User: The target is the flagellar protein FliS from Acidithrix: MYSKPNDYVKDAILTASPTQRLLMFLDRLEIDMKRAEMGFNDGNVQSRNDALIHAQEIVLHLRDSLRPDIWDGAIQLASVYGFIYSELVYANIRADRKRFDVANNLILQIITAWRGAAMQIQEEGASIGVA
The starting design is a 65-residue minibinder: MDEDLDPDSPEYKKKKKKIEKKLKKQLKEIKKIMKSQKLNEEEFDKFIEKQFGIDLEKEEKLLLK

This is the structural model for those sequences.
């Protein structure tokens, strides 16, 4: 068990590439969604609320990080994040499992796409071997 | 009605379908960028950095929470 876990995470964030930081956020979002799902399943309102609030913060960060002035696709992706945010808010407030499942499905598609892109780059780098 | 829609309503289903189409389009665009050139790790990092801002203080706080 770590004796100073915050220092280890801080060092990882400070040394992470842009891609690694994106993946760290997506990994944490996936954890939040799994915790929220367990909160729904167990009827644990406190743990559901805590997980969904944090998931909402990550989704807003991902949306707010997009550069719509640079990439046209950012506007469209931001609207998807906005929808996900709204679904997480009302899933929590209404204890609405259907809206949670919709948000979760969209989130998993986003996570899968970015992880797939990162894996493709690694496979091509290993294949080439030399610059 | 645009903030808290009934998930069984026609209005919600239309909005959900529109969002799903947007996401599918953007995920295809990401895959196209990966395929169109032999992006190495550095070039992919620059693409990500260009599309996302950098706020390390906020990111640290959020990830540690």
């Amino acid at each position: 068990m770590y004796s100073k876990p915050n220092d280890y995470v801080k060092d990882a964030i400070l040394t992470a590439s842009p891609t690694q930081r994106l993946l760290m956020f997506l990994d944490r979002l996936e954890i939040d969604m799994k915790r929220a799902e367990m909160g729904f399943n167990d009827g644990n309102v406190q743990s559901r609320n805590d997980a969904l609030i944090h998931a909402q913060e990550i989704v807003l960060h991902l949306r707010d990080s997009l550069r719509p002035d640079i990439w046209d696709g950012a506007i469209q992706l931001a609207s998807v994040y906005g929808f996900i945010y709204s679904e997480l808010v009302y899933a929590n407030i209404r204890a609405d499992r259907k809206r949670f499942d919709v948000a979760n499905n969209l989130i998993l598609q986003i996570i899968t796409a970015w992880r797939g892109a990162a894996m493709q780059i690694q496979e091509e780098g290993a294949s080439i071997g030399v610059a | 009605m645009d903030e808290d829609l009934d998930p069984d309503s026609p209005e919600y289903k239309k909005k959900k379908k529109k969002i799903e189409k947007k996401l599918k389009k953007q995920l295809k665009e990401i895959k196209k960028i990966m395929k169109s050139q032999k992006l190495n790790e550095e070039e992919f990092d620059k693409f990500i950095e260009k599309q996302f801002g950098i706020d390390l203080e906020k990111e640290e706080k959020l990830l540690l929470k």
How does it sit on FliS?

Expert: Binder helix 1 lays Y12, I19, L23 and I30 along a target surface that includes V80, F83, E87, L106 and W114. Helix 2 sets F44, F47 and I48 around target W114, and helix 3 puts L62 and L63 against target F25. The binder's acidic opening loop pairs with target R94, K98 and R99. All structures and binding changes here are computed predictions, not measurements.

User: With that as the reference, what does K50D do? Binder K50 rests against target I70.

Expert: The prediction is about level, so the reference stays. The aspartate still meets target I70, which suggests that this contact needs no positive charge.

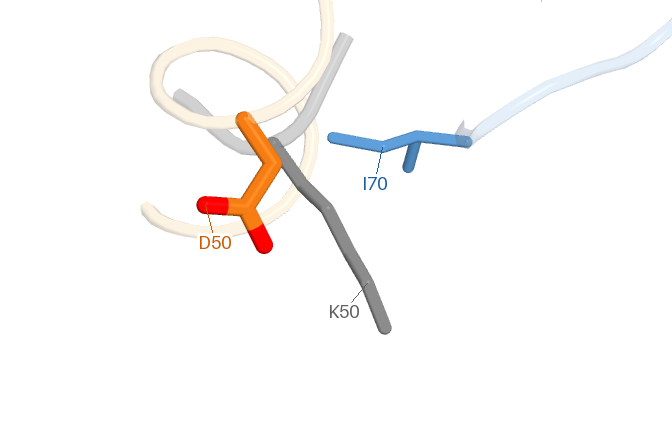
K50D beside target I70, with the old side chain gray, the new one orange and target residues blue. Throughout, dashed lines are the polar contacts of just the one model drawn; the description keeps to bonds found in a majority of the models.

User: Binder L23 nestles among target V80, L106, Q109 and I110. How about L23Y?

Expert: It comes out far behind in the prediction and is dropped. The binder cannot be placed reliably, so its new contacts are unknown. Tyrosine is probably too bulky for this mostly nonpolar pocket.

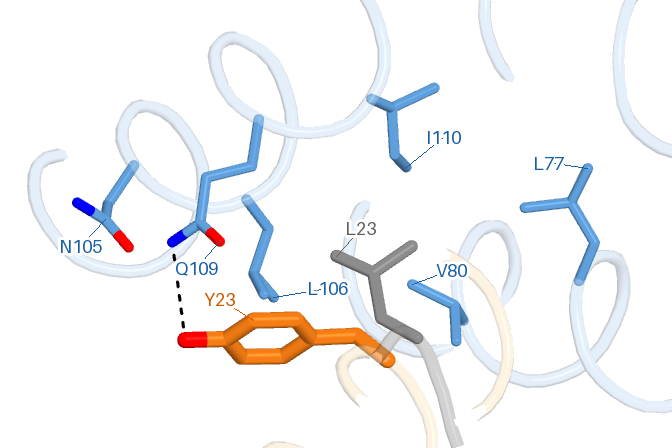
L23Y among target L77, V80, N105, L106, Q109 and I110.

User: And I19L, where the isoleucine lies against target V80 and F83?

Expert: That design falls far behind the reference. Leucine touches the same target residues, so the contacts do not explain the loss.

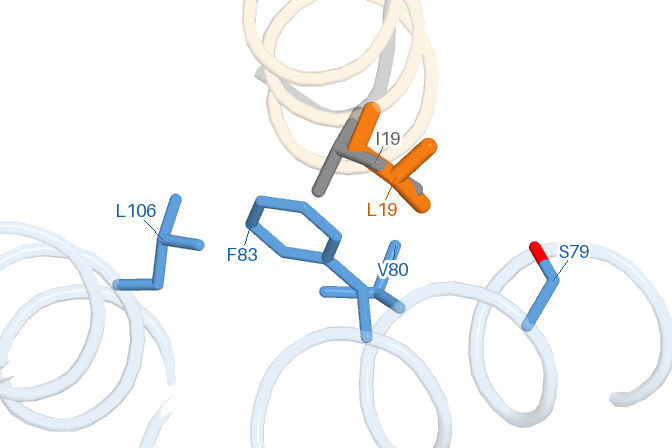
I19L with target S79, V80, F83 and L106.

User: What about K16I/L62Q? Binder K16 touches target V102, and binder L62 meets target F25, H54, E57, I58 and H61.

Expert: The pair comes out behind. Binder I16 adds target F83, while Q62 keeps its backbone hydrogen bond to target H54 but packs only against F25 and H61. Reduced nonpolar packing at position 62 may be the cost, though neither mutation is tested alone.

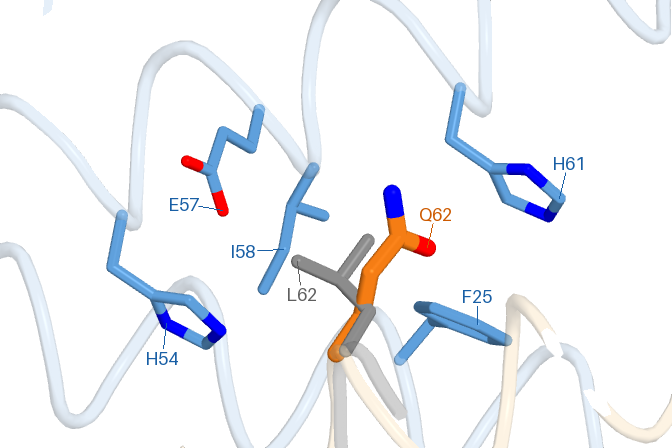
L62Q with target F25, H54, E57, I58 and H61.

User: Binder Y12 touches target F83 and hydrogen-bonds to E87, while binder K65 touches target H54 and forms a salt bridge with E57. What does Y12H/K65H do?

Expert: It roughly ties the reference and is not kept. Binder H12 retains the bond to target E87, and H65 trades the lysine's contacts for a backbone bond to target R28. Histidine may cover tyrosine's polar role well enough.

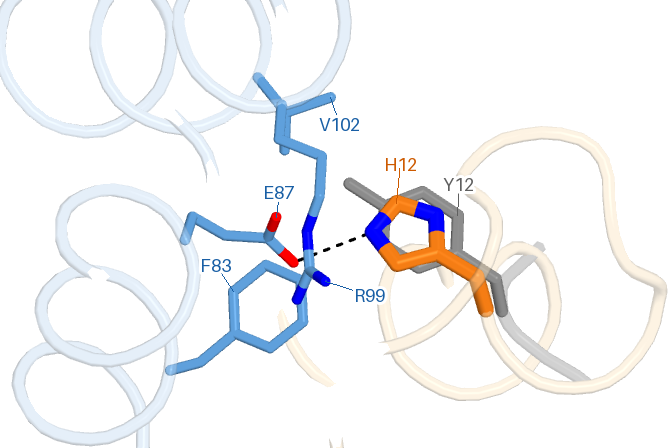
Y12H with target F83, E87, R99 and V102.

User: How does Y12Q/E20D/D45E/L62D fare? Besides binder Y12 and L62, it changes E20, which grazes target L106, and D45, which touches target P18 and hydrogen-bonds to T19.

Expert: The prediction puts it far behind, with no dependable binding arrangement. A charge in binder L62's largely nonpolar site could be responsible, as could a longer acid at position 45, but the effects cannot be separated.

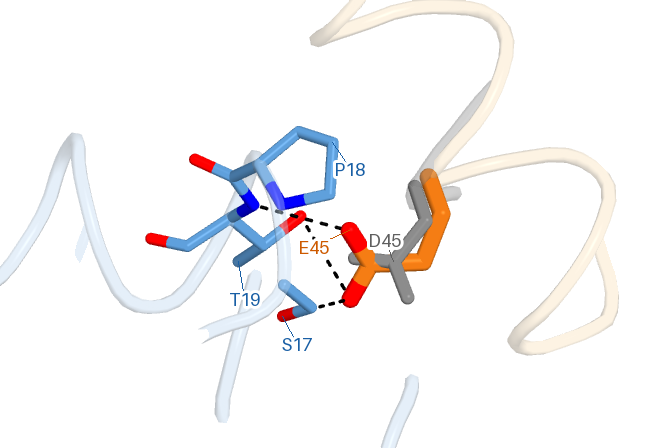
D45E beside target S17, P18 and T19.

User: And E3Q/Y12D? Binder E3 only brushes target S86, Y90 and R99, while binder Y12 has that bond to target E87.

Expert: This lands far behind too, and its placement is uncertain. An aspartate near target E87 plausibly brings charge repulsion, although E3Q may contribute.

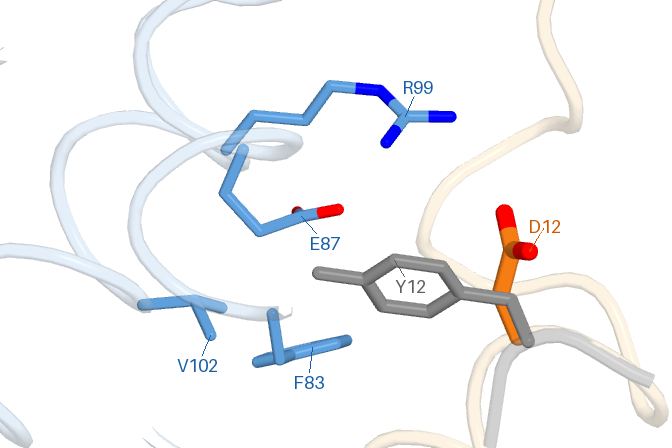
Y12D with target F83, E87, R99 and V102.

User: E3P/Y12M/K22R/E59K changes those positions again. Binder K22 also hydrogen-bonds to target S79, and binder E59 pairs with target R21 while touching F25 and H61. What happens?

Expert: The design comes out behind. Binder R22 adds a bond to target Q76, but P3 makes no lasting contact, M12 loses the bond to target E87, and K59 keeps only target H61. Binder D4 loses its salt bridges as well. These missing polar pairings may together explain the decline.

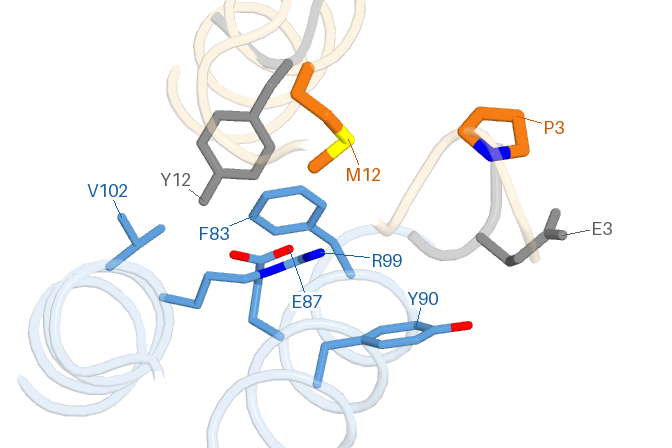
Y12M and E3P with target F83, E87, Y90, R99 and V102.

User: What of Y12Q/I30M/N40I/K50Y? Alongside Y12's contacts, binder I30 meets target W114, N40 skims target I121, and K50 touches target I70.

Expert: It ends up far behind, with no trustworthy structure to inspect. It shares Y12Q with another poorly placed design, which makes that mutation a suspect without isolating it.

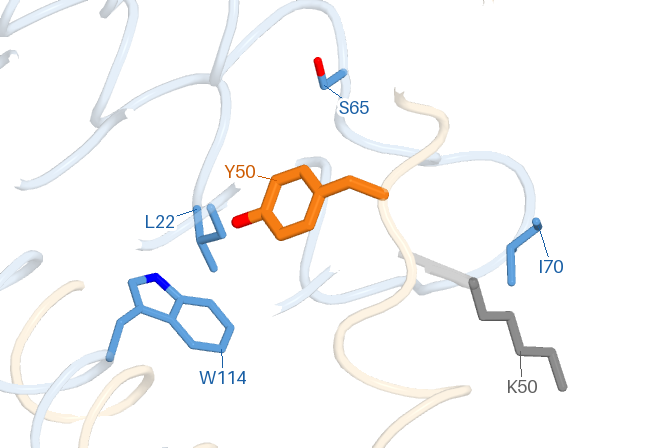
K50Y overlaid on the reference's pose, with target L22, S65, I70 and W114.

User: How about I19Y/Q51I? Binder I19 touches target V80 and F83, and binder Q51 rests on target W71 with a backbone bond to R67.

Expert: This comes out ahead in the prediction and becomes the reference. Binder Y19 keeps both contacts and adds target S79, while I51 preserves the glutamine's contacts. The ring may cover more surface, and isoleucine may suit the nonpolar face of target W71. Either mutation could carry the gain.

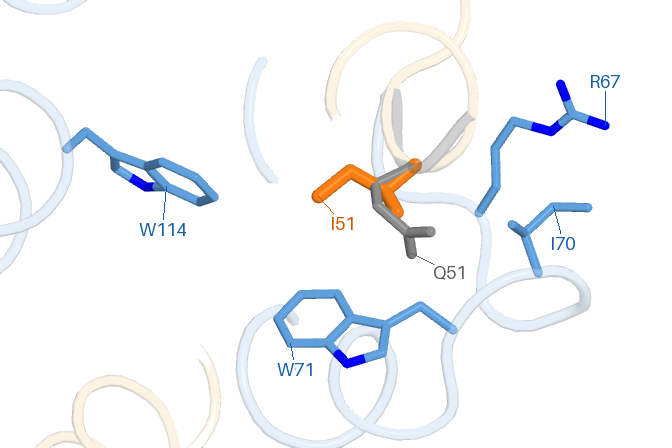
Q51I with target R67, I70, W71 and W114.

User: Binder D55 sits in a loop with no consistent target contact. What does D55F do?

Expert: It makes little predicted difference and is not kept. The phenylalanine reaches target H61, apparently too little contact to matter.

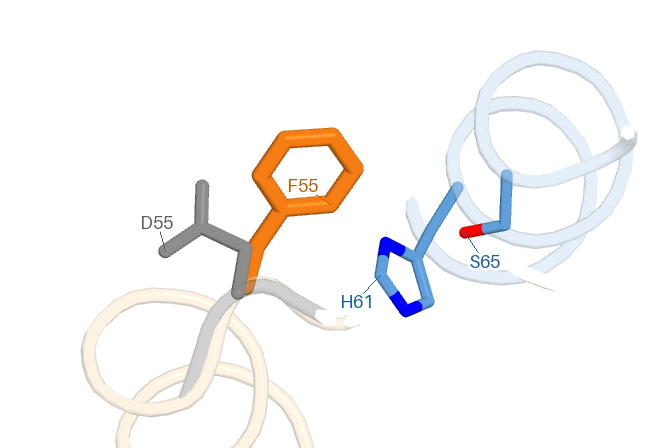
D55F near target H61 and S65.

User: And D4G/K65Q? Binder D4 touches target Y90 and forms salt bridges with R94 and R99. Binder K65 contacts target R28 and H54 and pairs with E57.

Expert: The result is about even, leaving the reference unchanged. Binder G4 only grazes target R94, and Q65 keeps target R28 and H54. The lost salt bridges seem dispensable, perhaps because water competes for charges near the chain ends.

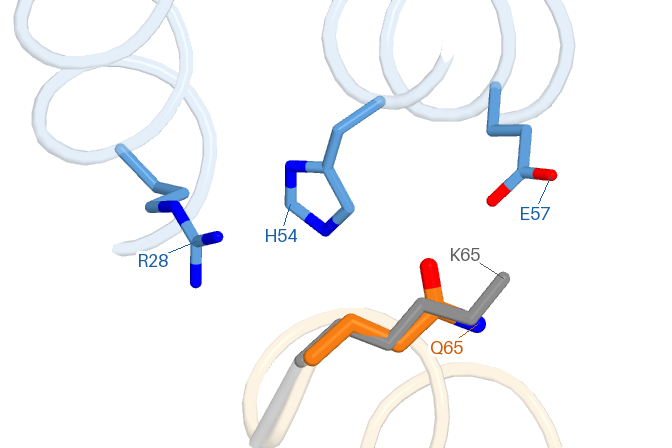
K65Q with target R28, H54 and E57.

User: What about E3F/Y19S? Binder E3 skims target Y90 and R99, and binder Y19 covers target S79, V80 and F83.

Expert: The prediction places it behind. Binder F3 hardly reaches target Y90, and S19 retains only target F83. Serine probably leaves this patch poorly covered, though E3F's share is unknown.

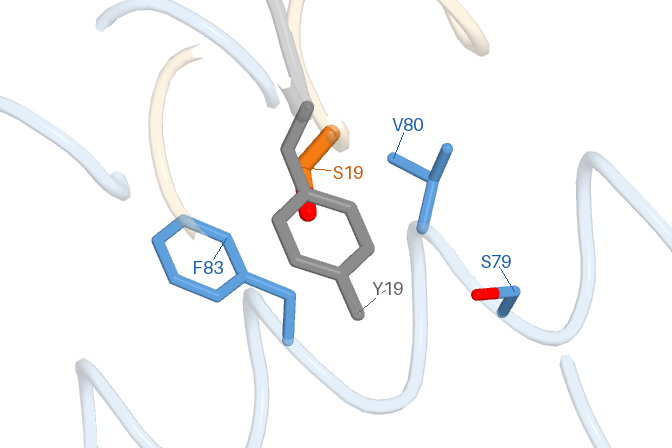
Y19S with target S79, V80 and F83.

User: Binder F52, at the end of helix 2, lies against target L22, S65, L66 and W114. How does F52Q do?

Expert: It comes out ahead and is carried forward. The glutamine still touches target L66 and hydrogen-bonds to the backbone of target L62. An amide can satisfy a backbone polar group that a phenyl ring cannot, which may outweigh the lost packing.

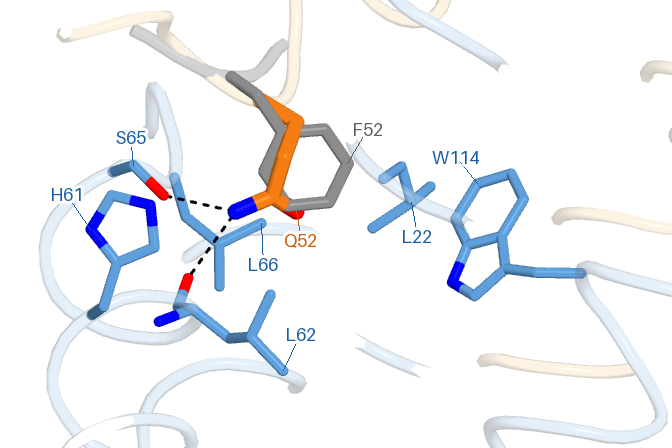
F52Q with target L22, H61, L62, S65, L66 and W114.

User: What happens with L39M/E41S/D55F/E59D? Binder L39 grazes target I121, E41 rests on it, D55 has no regular partner, and E59 contacts target R21, F25 and H61.

Expert: The design moves ahead in the prediction and is the new reference. Binder F55 now settles among target R21, L22, F25, H61, L62 and S65, with a backbone bond to R21. Binder D59 gives up the salt bridge to target R21, M39 and S41 only brush target I121, and Q52 gains a bond to target Y81.

D55F alone changes little in the earlier design, so any benefit seems to depend on its neighbors. Binder Q52 or the shorter D59 may make room for the ring.

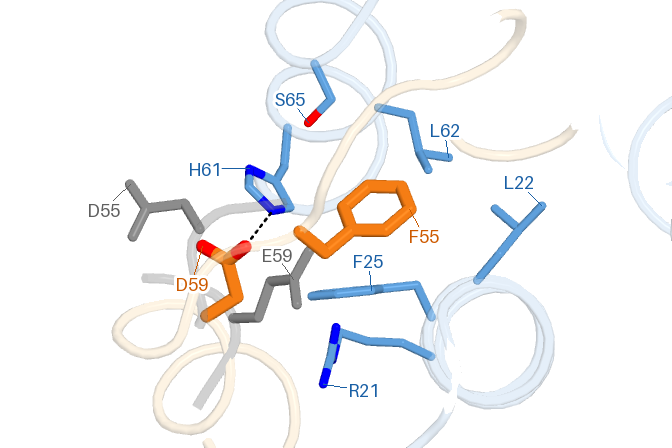
D55F and E59D with target R21, L22, F25, H61, L62 and S65.

User: Binder K18, in helix 1, makes no lasting contact with FliS. What does K18E do?

Expert: It falls behind, so the lysine stays. The glutamate finds no partner either, and binder Q52 stops packing against target Y81. The local contacts offer no explanation.

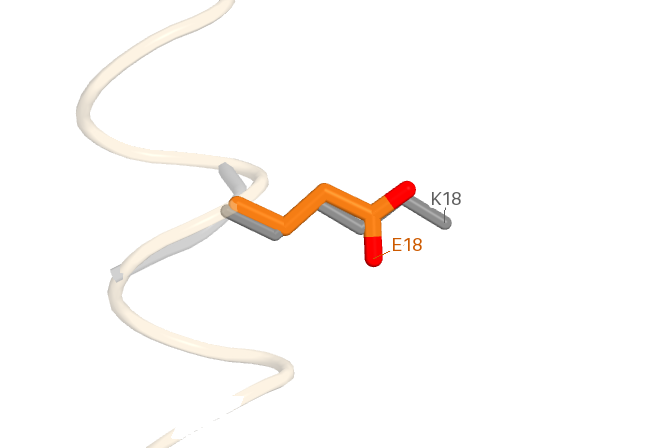
K18E, with no target residue close enough to be drawn.

User: And D2V/K22A? Binder D2 lightly touches target F83, S86 and Y90. Binder K22 bonds to target Q76 and S79 and rests on V80.

Expert: It runs level with the reference, which stays. Binder V2 packs against target Y90, A22 keeps only a contact with target Q76, and binder Q26 gains a bond to that same glutamine. Gains and losses may cancel.

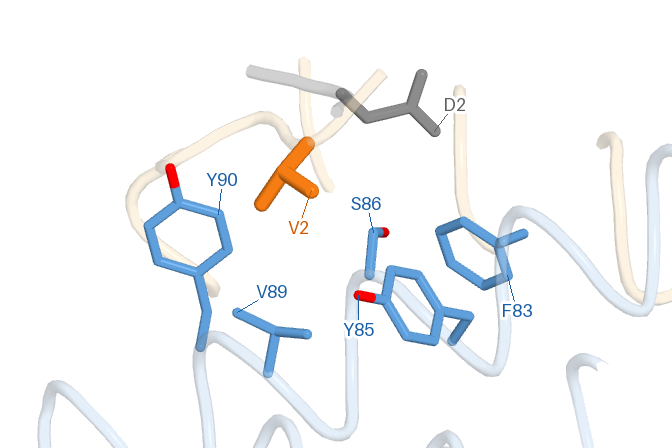
D2V with target F83, Y85, S86, V89 and Y90.

User: Binder I48 sits against target L22 and W114. How about I48V?

Expert: The prediction hardly moves, and isoleucine is retained. Valine holds both contacts and adds target T19, so a slightly smaller branched side chain appears sufficient.

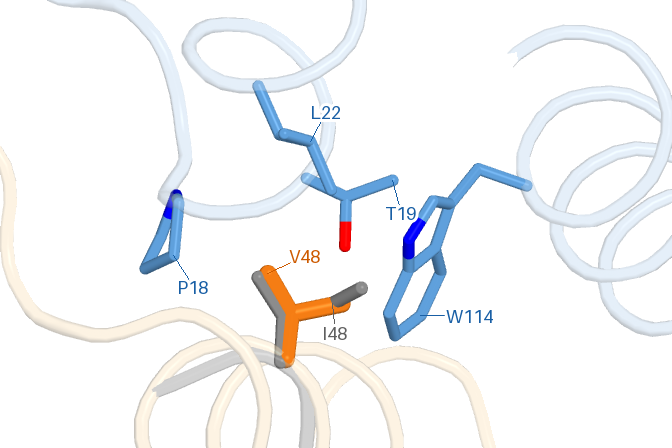
I48V with target P18, T19, L22 and W114.

User: Which design is best overall?

Expert: The one carrying I19Y/L39M/E41S/Q51I/F52Q/D55F/E59D comes out far ahead of the start in the prediction, with a confidently modelled interface.
Its sequence is: MDEDLDPDSPEYKKKKKKYEKKLKKQLKEIKKIMKSQKMNSEEFDKFIEKIQGIFLEKDEKLLLK

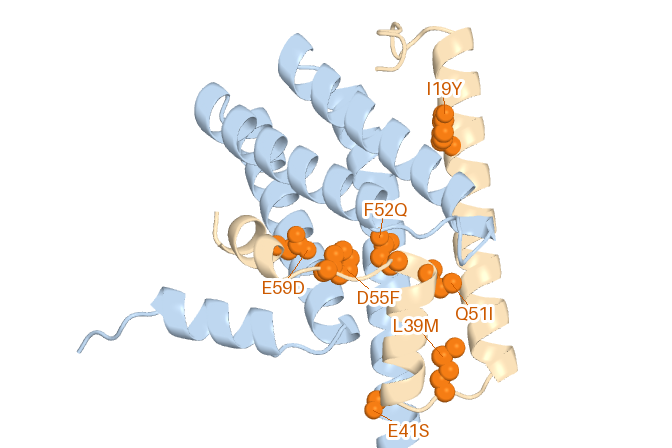
The whole final complex, with the target pale blue, the binder pale orange and side chains that differ from the start as orange spheres.

User: What does this target want from a binder?

Expert: The predictions favor closely fitted nonpolar packing with well-placed hydrogen bonds. On binder helix 1, that means leucine at 23, tyrosine at 19 over target V80 and F83, and tyrosine or histidine at 12 to bond with target E87. On helix 2, binder F44, F47, I51 and isoleucine or valine at 48 surround target W114, while binder D45 bonds to target T19. Glutamine at 52 supplies a bond to the target backbone, and alongside it and D59, binder F55 fills the site by target L22 and F25. Binder L62 and L63 continue that packing. Positions 44, 47 and 63 are never varied, and several other preferences rest on combined mutations.

The predictions argue against tyrosine at 23, leucine at 19 despite its resemblance to isoleucine, and glutamate at 18 despite its lack of contacts. Less directly, they disfavor serine at 19, glutamine or aspartate at 62, and aspartate, glutamine or methionine at 12. The salt bridges from binder D4 and K65 appear to add little to predicted binding.